# Tuning an antibody Fv against a DUF503 protein

Target, a DUF503 domain-containing protein from Thermanaerovibrio: MTARGWIGYLKVDLLSSSFQTLKDRRSWIRSTLDQARGKFNVSVGDLSPDGAVTRVTLCFALAGSSSSDVEGRLGSLRSLVSRMAEDHGLEVLDFWEEVLCDDDI

Starting antibody Fv: VH: EVQLVQSGAEVKKPGSSVKVSCKASGYDFSISLMHWVRQAPGQGLEWIGYIIPLDGETKYAQKFQGRVTLTSDKSTSTAYMELSSLRSEDTAVYYCARKYPGGMYLDVWGQGTTVTVSS VL: DIQMTQSPSSLSASVGDRVTITCRASEHIHNFLSWYQQKPGKVPKLLIYNADSLAEGVPSRFSGSGSGTDFTLTISSLQPEDVATYYCQHLTLGQSTFGQGTRLEIK

Structure prediction before any mutation:
């Protein structure tokens, strides 16, 4: 009997009218990704489209020992992103999330 | 205070069109998604679609594709829903509802607009 | 598309009863589920978001639970003003689906 590993993935699409420059957008993204890494020990990615100050796309990945642990950590991560977005006047357009057991890969 | 105030009741003949307005106040209209939902008499809630006022992007439920047009006017903070080729089964209360900016749910609803389609 | 199925379709209960209403999603939706209350002749009102979070101003007798595919709305002690139809909803950028509703009445 082999122990099962679990993988969580979250992608977030955001809309903003508040960034003046792409530098402002990058700064907010960096702060948000740094907080996510620091609080949840997740891998992070910036998928935001080039040249569009109004759009941000972020992704996150994590591993865990149970589906409930992974689900809980993804929920906390969504809450962090929502709070960071609200604090800077961004709209969360969508959350896309997947939880997989290693048997499903 | 976030408010959504809709236009008044309409009586329409089959084959005509109706345009319902939804005036928003108390929040940043430009980036918040506005959803439209209807409810036929004695029936449940039925999603129609949404608009993103910032760039005019829309999404429609398949059932309404080709008959519904969602628009907005950022200068007046007003969203519009136009439904064409009206039939008797389009008789319903039509709601606008704001998607909460930080979540995936509808937190503020308009008072509803009754549209009656009859000969 | 994801289908949302509520149970029961209608329910009668006495004041003070514990009431449960269920919602089942045809696919795993994590905790992306909300509950709405619609009193007769009124507009829908948000009760619960993210499956278990109480909306502002909602009495503490209301609670939500569940994740994945099976969700429950509970009223711990039914009050006369809770006569309404209750809807669950799953909302994404690509889709919005309401359950068919559960009508709750007082015996």
């Amino acid at each position: 009997m082999t122990a099962r590993g679990w993988i969580g993935y979250l992608k977030v699409d955001l809309l903003s009218s508040s960034f003046q420059t792409l530098k402002d957008r990058r700064s907010w993204i960096r702060s948000t990704l740094d907080q996510a890494r620091g609080k949840f020990n997740v891998s992070v990615g910036d998928l935001s489209p080039d040249g569009a100050v109004t759009r941000v796309t972020l992704c996150f990945a994590l591993a865990g020992s149970s589906s409930s642990d992974v689900e809980g950590r993804l929920g906390s991560l969504r809450s962090l992103v929502s709070r960071m977005a609200e604090d800077h006047g961004l709209e969360v357009l969508d959350f896309w999330e997947e939880v997989l057991c290693d048997d499903d890969i | 205070e976030v408010q959504l105030v809709q236009s008044g009741a309409e009586v329409k003949k089959p084959g005509s069109s109706v345009k319902v307005s939804c005036k928003a106040s108390g929040y940043d209209f430009s980036i918040s998604l506005m959803h439209w939902v209807r409810q036929a008499p004695g029936q449940g809630l039925e999603w129609i679609g949404y608009i993103i006022p910032l760039d005019g992007e829309t999404k429609y439920a398949q059932k309404f594709q080709g008959r519904v047009t969602l628009t907005s006017d950022k200068s007046t903070s007003t969203a519009y829903m136009e439904l064409s080729s009206l039939r008797s089964e389009d008789t319903a209360v039509y709601y606008c509802a704001r998607k909460y900016p930080g979540g995936m749910y509808l937190d503020v609803w308009g008072q509803g607009t009754t549209v009656t389609v009859s000969s | 598309d994801i289908q949302m199925t509520q149970s029961p379709s209608s329910l009668s209960a006495s004041v003070g009863d514990r009431v449960t209403i269920t919602c089942r999603a045809s696919e795993h939706i994590h905790n992306f589920l909300s509950w709405y209350q619609q009193k007769p002749g009124k507009v829908p009102k948000l009760l619960i978001y993210n499956a278990d979070s109480l909306a502002e101003g909602v009495p503490s007798r209301f609670s939500g639970s569940g994740s994945g595919t099976d969700f429950t709305l509970t009223i711990s002690s039914l009050q006369p003003e809770d006569v309404a139809t209750y809807y669950c909803q799953h909302l994404t950028l690509g889709q919005s689906t309401f359950g068919q509703g559960t009508r709750l009445e007082i015996k």

The site combines strand residues (notably Asp13, Leu15, Arg55 and the stretch from Glu91 to Val99), helical residues from Arg78 to Glu86, and neighboring loops. Binder residues are labeled VH or VL, and unlabeled residues belong to the target. Numbering runs sequentially along each chain. All structures and binding effects here are computed, not observed.

## Trial 1

VH Asp55, in CDR-H2, forms a salt bridge with Arg55. What does VH Asp55Leu do?

It ranks higher and becomes the running best. The leucine packs against Leu15, and VH Asp28 gains a hydrogen bond to Ser17. Covering a hydrophobic side chain apparently outweighs losing the Arg55 salt bridges from both this position and VH Glu57.

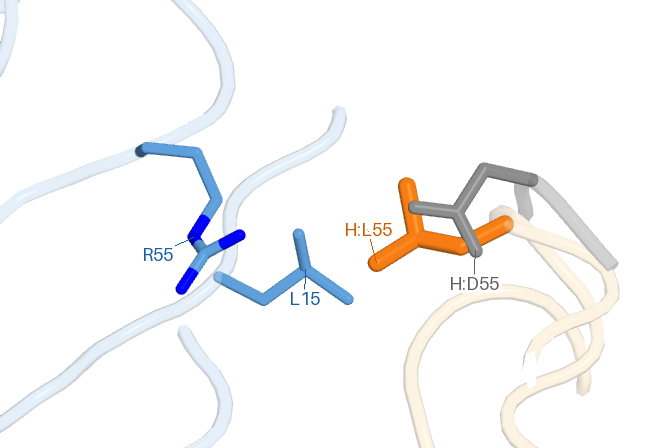
VH Asp55Leu near Leu15 and Arg55, with the old side chain gray, the new one orange and target residues blue. Each close-up shows one of several predicted models, with close polar atoms joined by dashes; some don't hold up in repeat predictions, and the text doesn't count them.

## Trial 2

VH Lys99, in CDR-H3, binds Glu91's charge and the Val92 backbone, while VL His30, in CDR-L1, packs and hydrogen-bonds at Glu97. How do VH Lys99Arg and VL His30Val fare together?

The predicted loss is large. Arginine keeps lysine's contacts and adds Leu93, but VH residues 100–102 lose hydrogen bonds to Glu86, Val92 and Ser82. Valine only packs on Glu97. The bulkier arginine may displace CDR-H3, though either change could contribute.

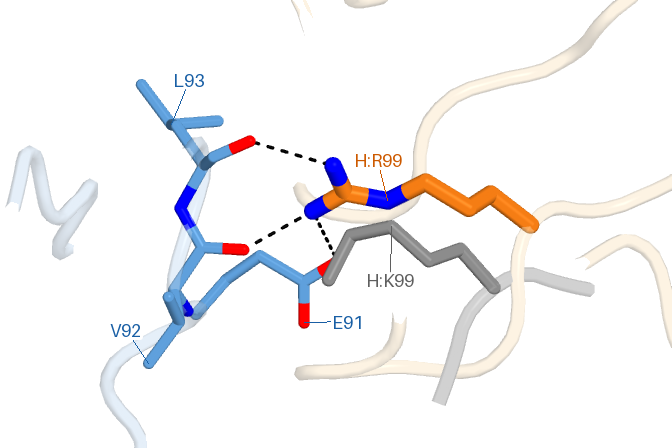
VH Lys99Arg with Glu91, Val92 and Leu93.

## Trial 3

VH Ser32, in CDR-H1, grazes Glu91. What follows from VH Ser32Lys?

It ranks lower. Lysine packs against Glu91 without forming a salt bridge, so it may bring a charge into the interface without compensation.

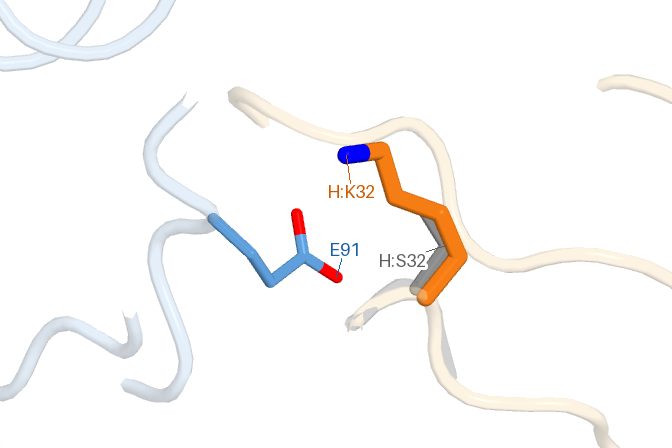
VH Ser32Lys beside Glu91.

## Trial 4

VH Ser32 lies by Glu91, VH Lys99 bonds to Glu91 and Val92, and VL Phe32 rests on Arg78 and Phe95. What happens with VH Ser32Met, VH Lys99Phe and VL Phe32Trp?

This is a far poorer predicted binder, with no reliable placement on the target. Phenylalanine cannot make lysine's salt bridge, a plausible cause, but the changes cannot be separated.

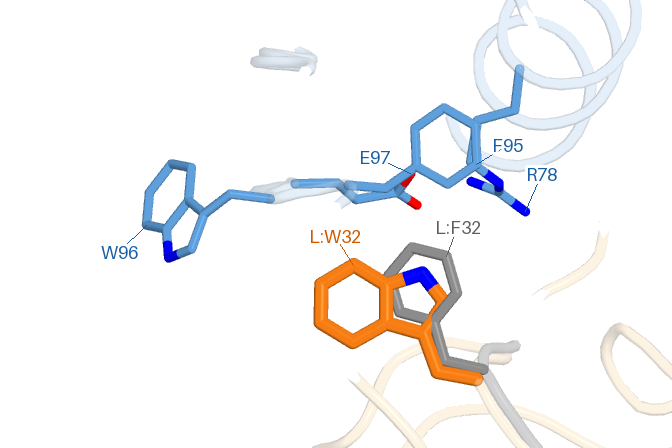
VL Phe32Trp, overlaid on the earlier design's pose, with Arg78, Phe95, Trp96 and Glu97.

## Trial 5

VH Met104, in CDR-H3, lies across Leu93, Asp94 and Phe95. What is the effect of VH Met104Thr?

It is predicted to impair binding. Threonine only brushes Phe95 and seems too short to cover this stretch of strand.

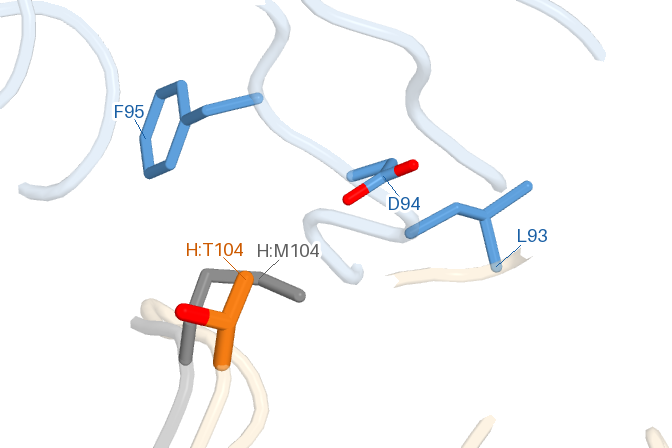
VH Met104Thr with Leu93, Asp94 and Phe95.

## Trial 6

VL Thr92, in CDR-L3, has a marginal contact with Asp94. Where does VL Thr92Glu rank?

About level, so the running best stays. Glutamate makes no lasting target contact, which suggests a peripheral position, although VH Met104 stops packing on Asp94.

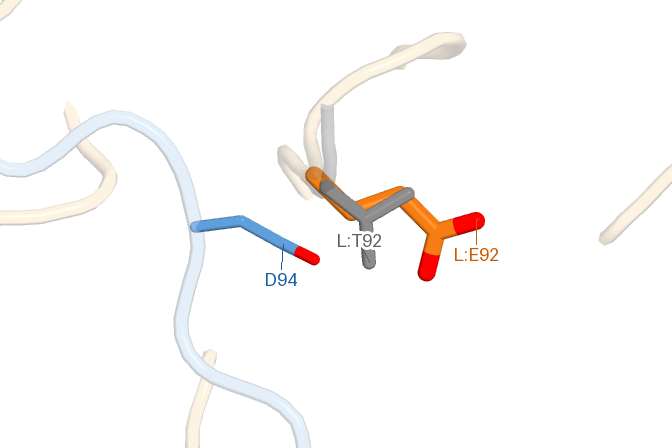
VL Thr92Glu near Asp94.

## Trial 7

VH Leu55 covers Leu15, VH Pro101 packs on Glu91 and pairs with the Val92 backbone, and VH Met104 spans Leu93 to Phe95. What comes of VH Leu55Ala, Pro101Met and Met104Lys?

The design ranks far lower. Alanine loses Leu15, methionine packs on Leu90 and Glu91 without the backbone pairing, and VH Tyr100 releases Glu86. Lysine gains a salt bridge to Asp94 and a bond to the Phe95 backbone, but the new polar contacts apparently cannot offset the losses.

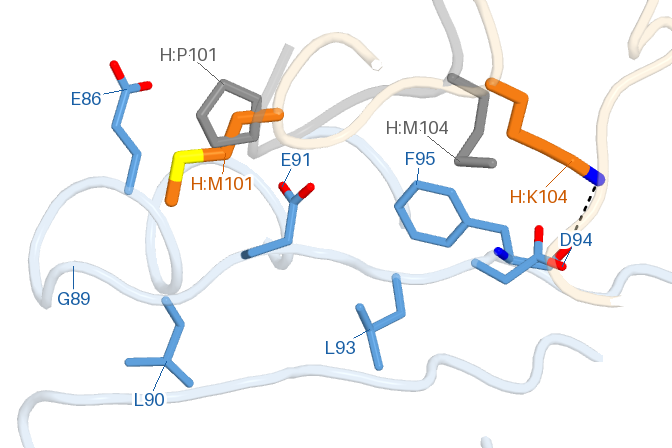
VH Pro101Met and Met104Lys with Glu86 and residues between Gly89 and Phe95.

## Trial 8

The backbone of VH Gly102, in CDR-H3, hydrogen-bonds to Ser82, and VL Asn31, in CDR-L1, to Arg78. What do VH Gly102Thr and VL Asn31Asp bring?

A predicted gain, and a new running best. Threonine keeps the backbone bond and packs against Ser82, Ala85, Glu86 and Val92, apparently filling space between helix and strand. Aspartate forms a salt bridge with Arg78, and VH Ser32 now hydrogen-bonds to Glu91. Either change, or both, may be responsible.

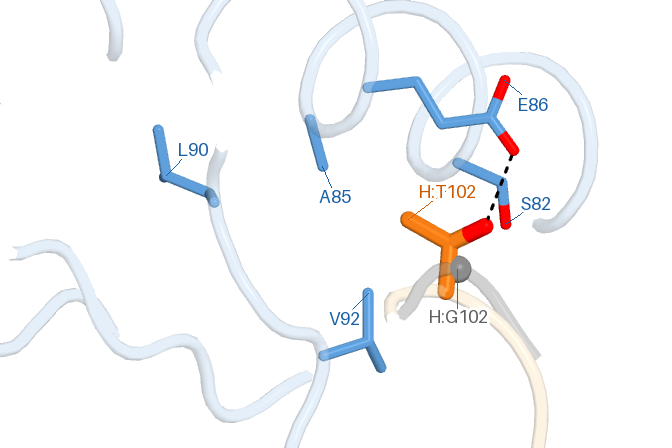
VH Gly102Thr among Ser82, Ala85, Glu86, Leu90 and Val92.

## Trial 9

VH Asp28, in CDR-H1, hydrogen-bonds to Ser17. In CDR-L3, VL Leu93 packs on Leu93 and Asp94, while VL Gly94 has no steady partner. How do VH Asp28Asn, VL Leu93Arg and VL Gly94Asp perform?

They are predicted to improve binding and are carried forward. Arginine keeps the packing, bonds to Asp94 through its backbone and reaches Asp13 for a salt bridge, despite nearing the positive Arg55. Asparagine retains Ser17, and aspartate stays off the target. The new bridge is a likely contributor, though it is not tested alone.

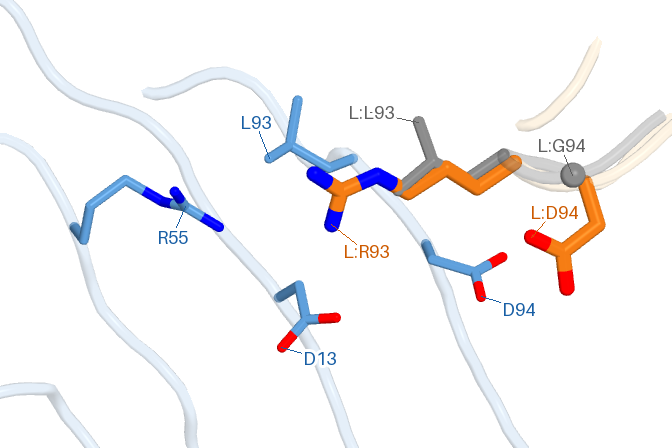
VL Leu93Arg and Gly94Asp with Asp13, Arg55, Leu93 and Asp94.

## Trial 10

VH Ser32 hydrogen-bonds to Glu91, and VL His30 packs on Glu97 and bonds to its backbone. What results from VH Ser32Arg with VL His30Tyr?

The ranking hardly moves, and neither is kept. Arginine bonds to Glu91 and the Leu90 backbone, while tyrosine extends along Glu97, Glu98 and Val99. The contacts do not explain why these additions bring no gain.

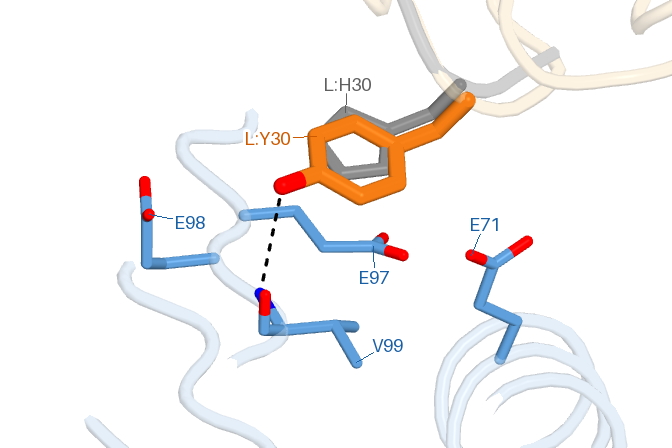
VL His30Tyr with Glu71, Glu97, Glu98 and Val99.

## Trial 11

VH Ile31, in CDR-H1, packs against Leu15, Ser17, Leu90 and Glu91, next to VH Ser32's bond with Glu91. What do VH Ile31Arg and Ser32Tyr do?

They bring a large predicted loss. Arginine makes only a hydrogen bond to Ser17, which VH Asn28 releases, and tyrosine scarcely meets Glu91. Giving up isoleucine's hydrophobic packing is probably part of the cost.

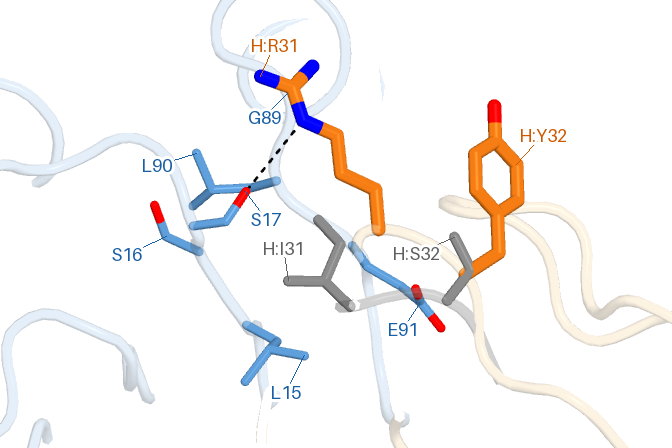
VH Ile31Arg and Ser32Tyr facing Leu15 to Ser17 and Gly89 to Glu91.

## Trial 12

VH Tyr100 hydrogen-bonds to Glu86, VH Met104 packs on Leu93 and Asp94, and VL Arg93 pairs with Asp13. How do VH Tyr100Leu, VH Met104Leu and VL Arg93Leu compare?

They rank much lower. The Glu86 bond and Asp13 bridge disappear, VH Leu104 packs only on Phe95, and VL Asp94 approaches the target's like-charged Asp94. Leucine cannot replace the polar groups, but the blame cannot be apportioned.

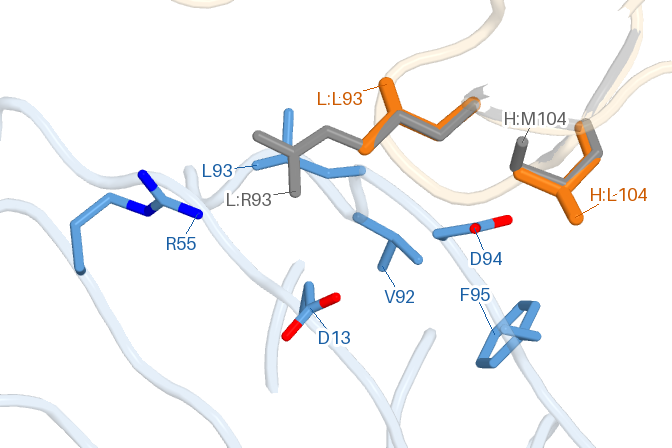
VL Arg93Leu and VH Met104Leu with Asp13, Arg55 and Val92 to Phe95.

## Trial 13

VH Ser30, in CDR-H1, skims Ser17, and VH Pro101 pairs with the Val92 backbone. What is expected of VH Ser30Val with Pro101Lys?

A poorer predicted binder. Valine has no stable contact. Lysine keeps the backbone bond and lies against Glu86 and Glu91 without a salt bridge, while VH Thr102 loses Ala85. Proline's rigidity may help shape the loop, though this pair cannot establish that.

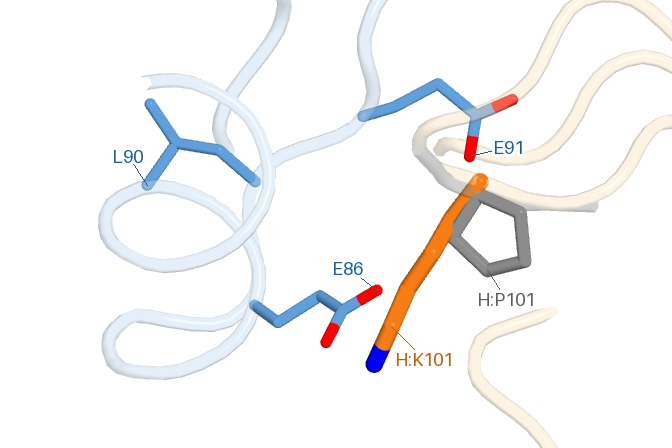
VH Pro101Lys with Glu86, Leu90 and Glu91.

## Trial 14

VH Leu33, in CDR-H1, rests against Glu91. How does VH Leu33Thr fare?

Predicted binding is essentially unchanged, and leucine stays. Threonine's backbone hydrogen-bonds to Glu91, while VH Ile52 gains packing on Leu93 and VH Leu55 on Arg55. These contacts may compensate for the smaller side chain.

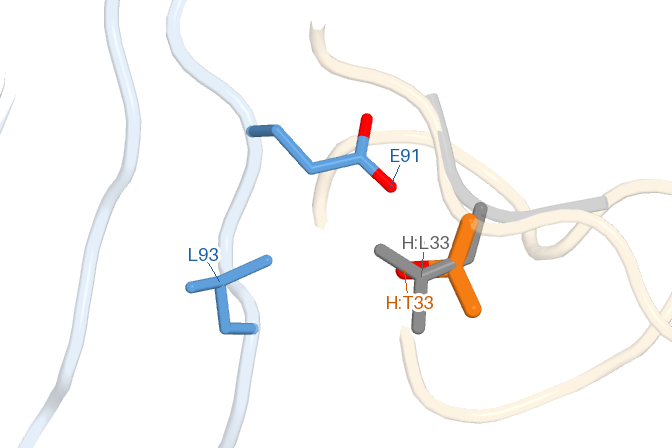
VH Leu33Thr near Glu91 and Leu93.

## Trial 15

VH Ile31 sits against Leu15, Ser17, Leu90 and Glu91. What difference does VH Ile31Leu make?

Very little, so the running best stands. Leucine exchanges Ser17 for Ser16 and keeps the rest, suggesting that hydrophobic bulk matters more here than exact branching.

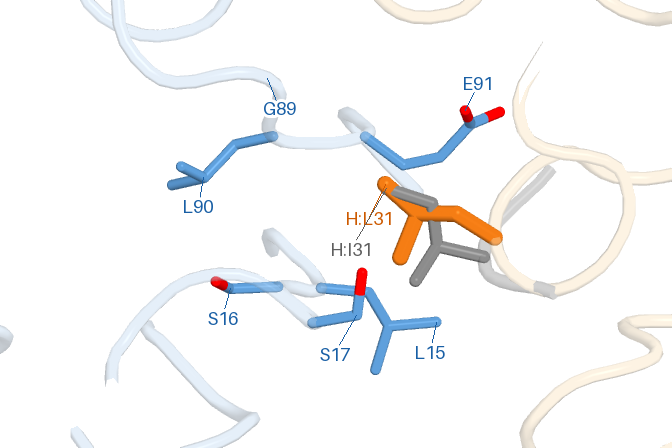
VH Ile31Leu facing Leu15 to Ser17 and Gly89 to Glu91.

## Trial 16

VH Met104 packs on Leu93 and Asp94. What happens with VH Met104Tyr?

It ranks lower. Tyrosine packs from Leu93 to Phe95 and hydrogen-bonds to the strand's backbone, but VL Arg93 loses its backbone bond to Asp94. The rigid ring may crowd a space that flexible methionine fits.

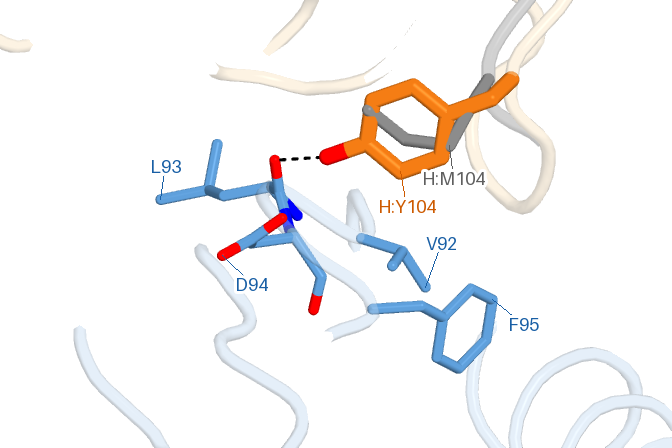
VH Met104Tyr along Val92 to Phe95.

## Trial 17

VH Leu54, in CDR-H2, touches Leu15, and VH Thr102 nestles among Ser82, Ala85, Glu86 and Val92, hydrogen-bonding to Ser82 and Glu86. What follows from VH Leu54Val and Thr102Asn?

They are predicted to impair binding severely. Valine still reaches Leu15. Asparagine gains a bond to the Leu90 backbone but loses Ala85 and Val92, and neither it nor VH Tyr100 hydrogen-bonds to Glu86. That points toward position 102 without clearing valine.

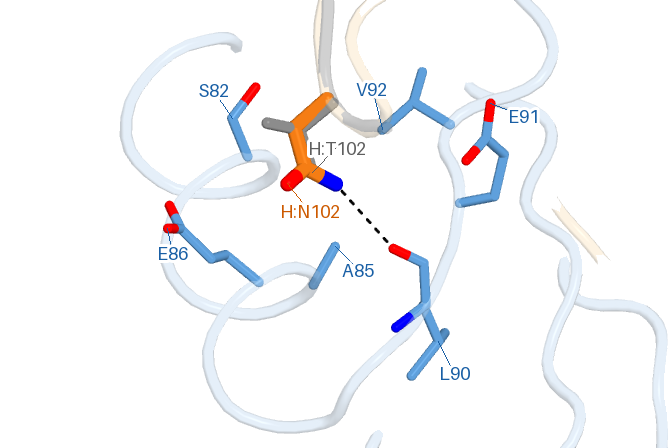
VH Thr102Asn with Ser82, Ala85, Glu86 and Leu90 to Val92.

## Trial 18

VH Tyr100 bonds to Glu86, while VL Arg93 pairs with Asp13 and packs on Leu93 and Asp94. Where do VH Tyr100Trp and VL Arg93Tyr land?

Lower than the running best. Tryptophan only grazes Glu86 and Glu91. The new tyrosine keeps the strand contacts but loses Asp13, and VH Ser32's bond to Glu91 also goes. The missing polar contacts probably account for the loss.

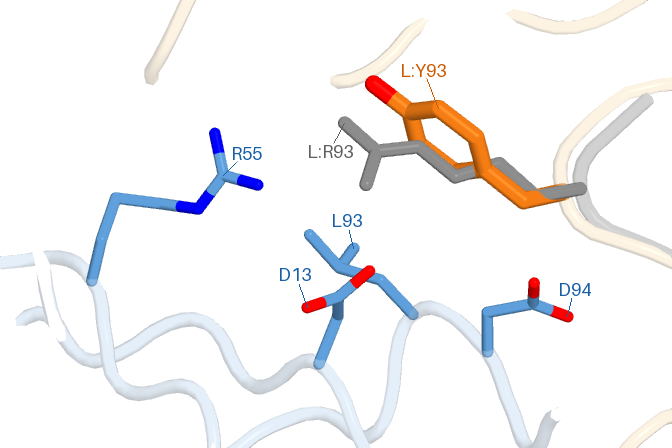
VL Arg93Tyr with Asp13, Arg55, Leu93 and Asp94.

## What this target wants

The overall best comes from trial 9: VH: EVQLVQSGAEVKKPGSSVKVSCKASGYNFSISLMHWVRQAPGQGLEWIGYIIPLLGETKYAQKFQGRVTLTSDKSTSTAYMELSSLRSEDTAVYYCARKYPTGMYLDVWGQGTTVTVSS VL: DIQMTQSPSSLSASVGDRVTITCRASEHIHDFLSWYQQKPGKVPKLLIYNADSLAEGVPSRFSGSGSGTDFTLTISSLQPEDVATYYCQHLTRDQSTFGQGTRLEIK

It carries VH Asp28Asn, Asp55Leu and Gly102Thr, with VL Asn31Asp, Leu93Arg and Gly94Asp. It ranks far higher than the start, and its interface is confidently predicted.

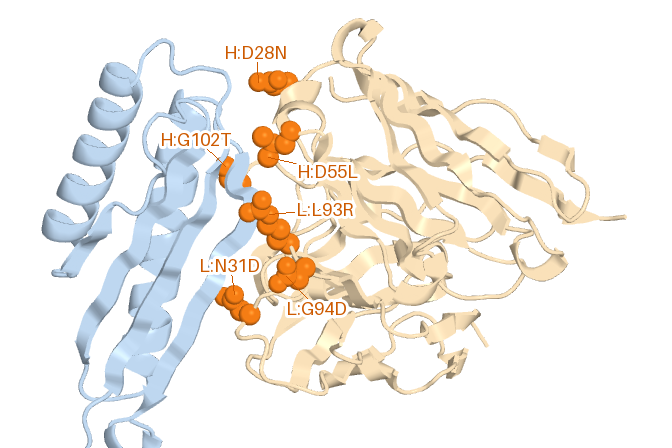
The final complex, with the target pale blue, the binder pale orange and side chains that differ from the start as orange spheres.

The predictions favor a CDR-H3 fitted between helix and strand: VH Lys99 pairing with Glu91, VH Tyr100 bonding to Glu86, VH Pro101 against the Val92 backbone, compact VH Thr102 by Ala85, and flexible VH Met104 over Leu93. Around Leu15 they favor aliphatic side chains, with isoleucine or leucine at VH 31 and leucines at VH 54 and 55. From the light chain, they favor VL Asp31 opposite Arg78 and VL Arg93 reaching Asp13, with VL Phe32 retained against Arg78 and Phe95. Several of these preferences rest on grouped changes.

VH 33 and VL 92 tolerate the substitutions tried. The predictions argue against lysine at VH 32, threonine or tyrosine at VH 104, and combinations that strip packing from Leu15 or break CDR-H3's hydrogen bonds, even when they add contacts elsewhere.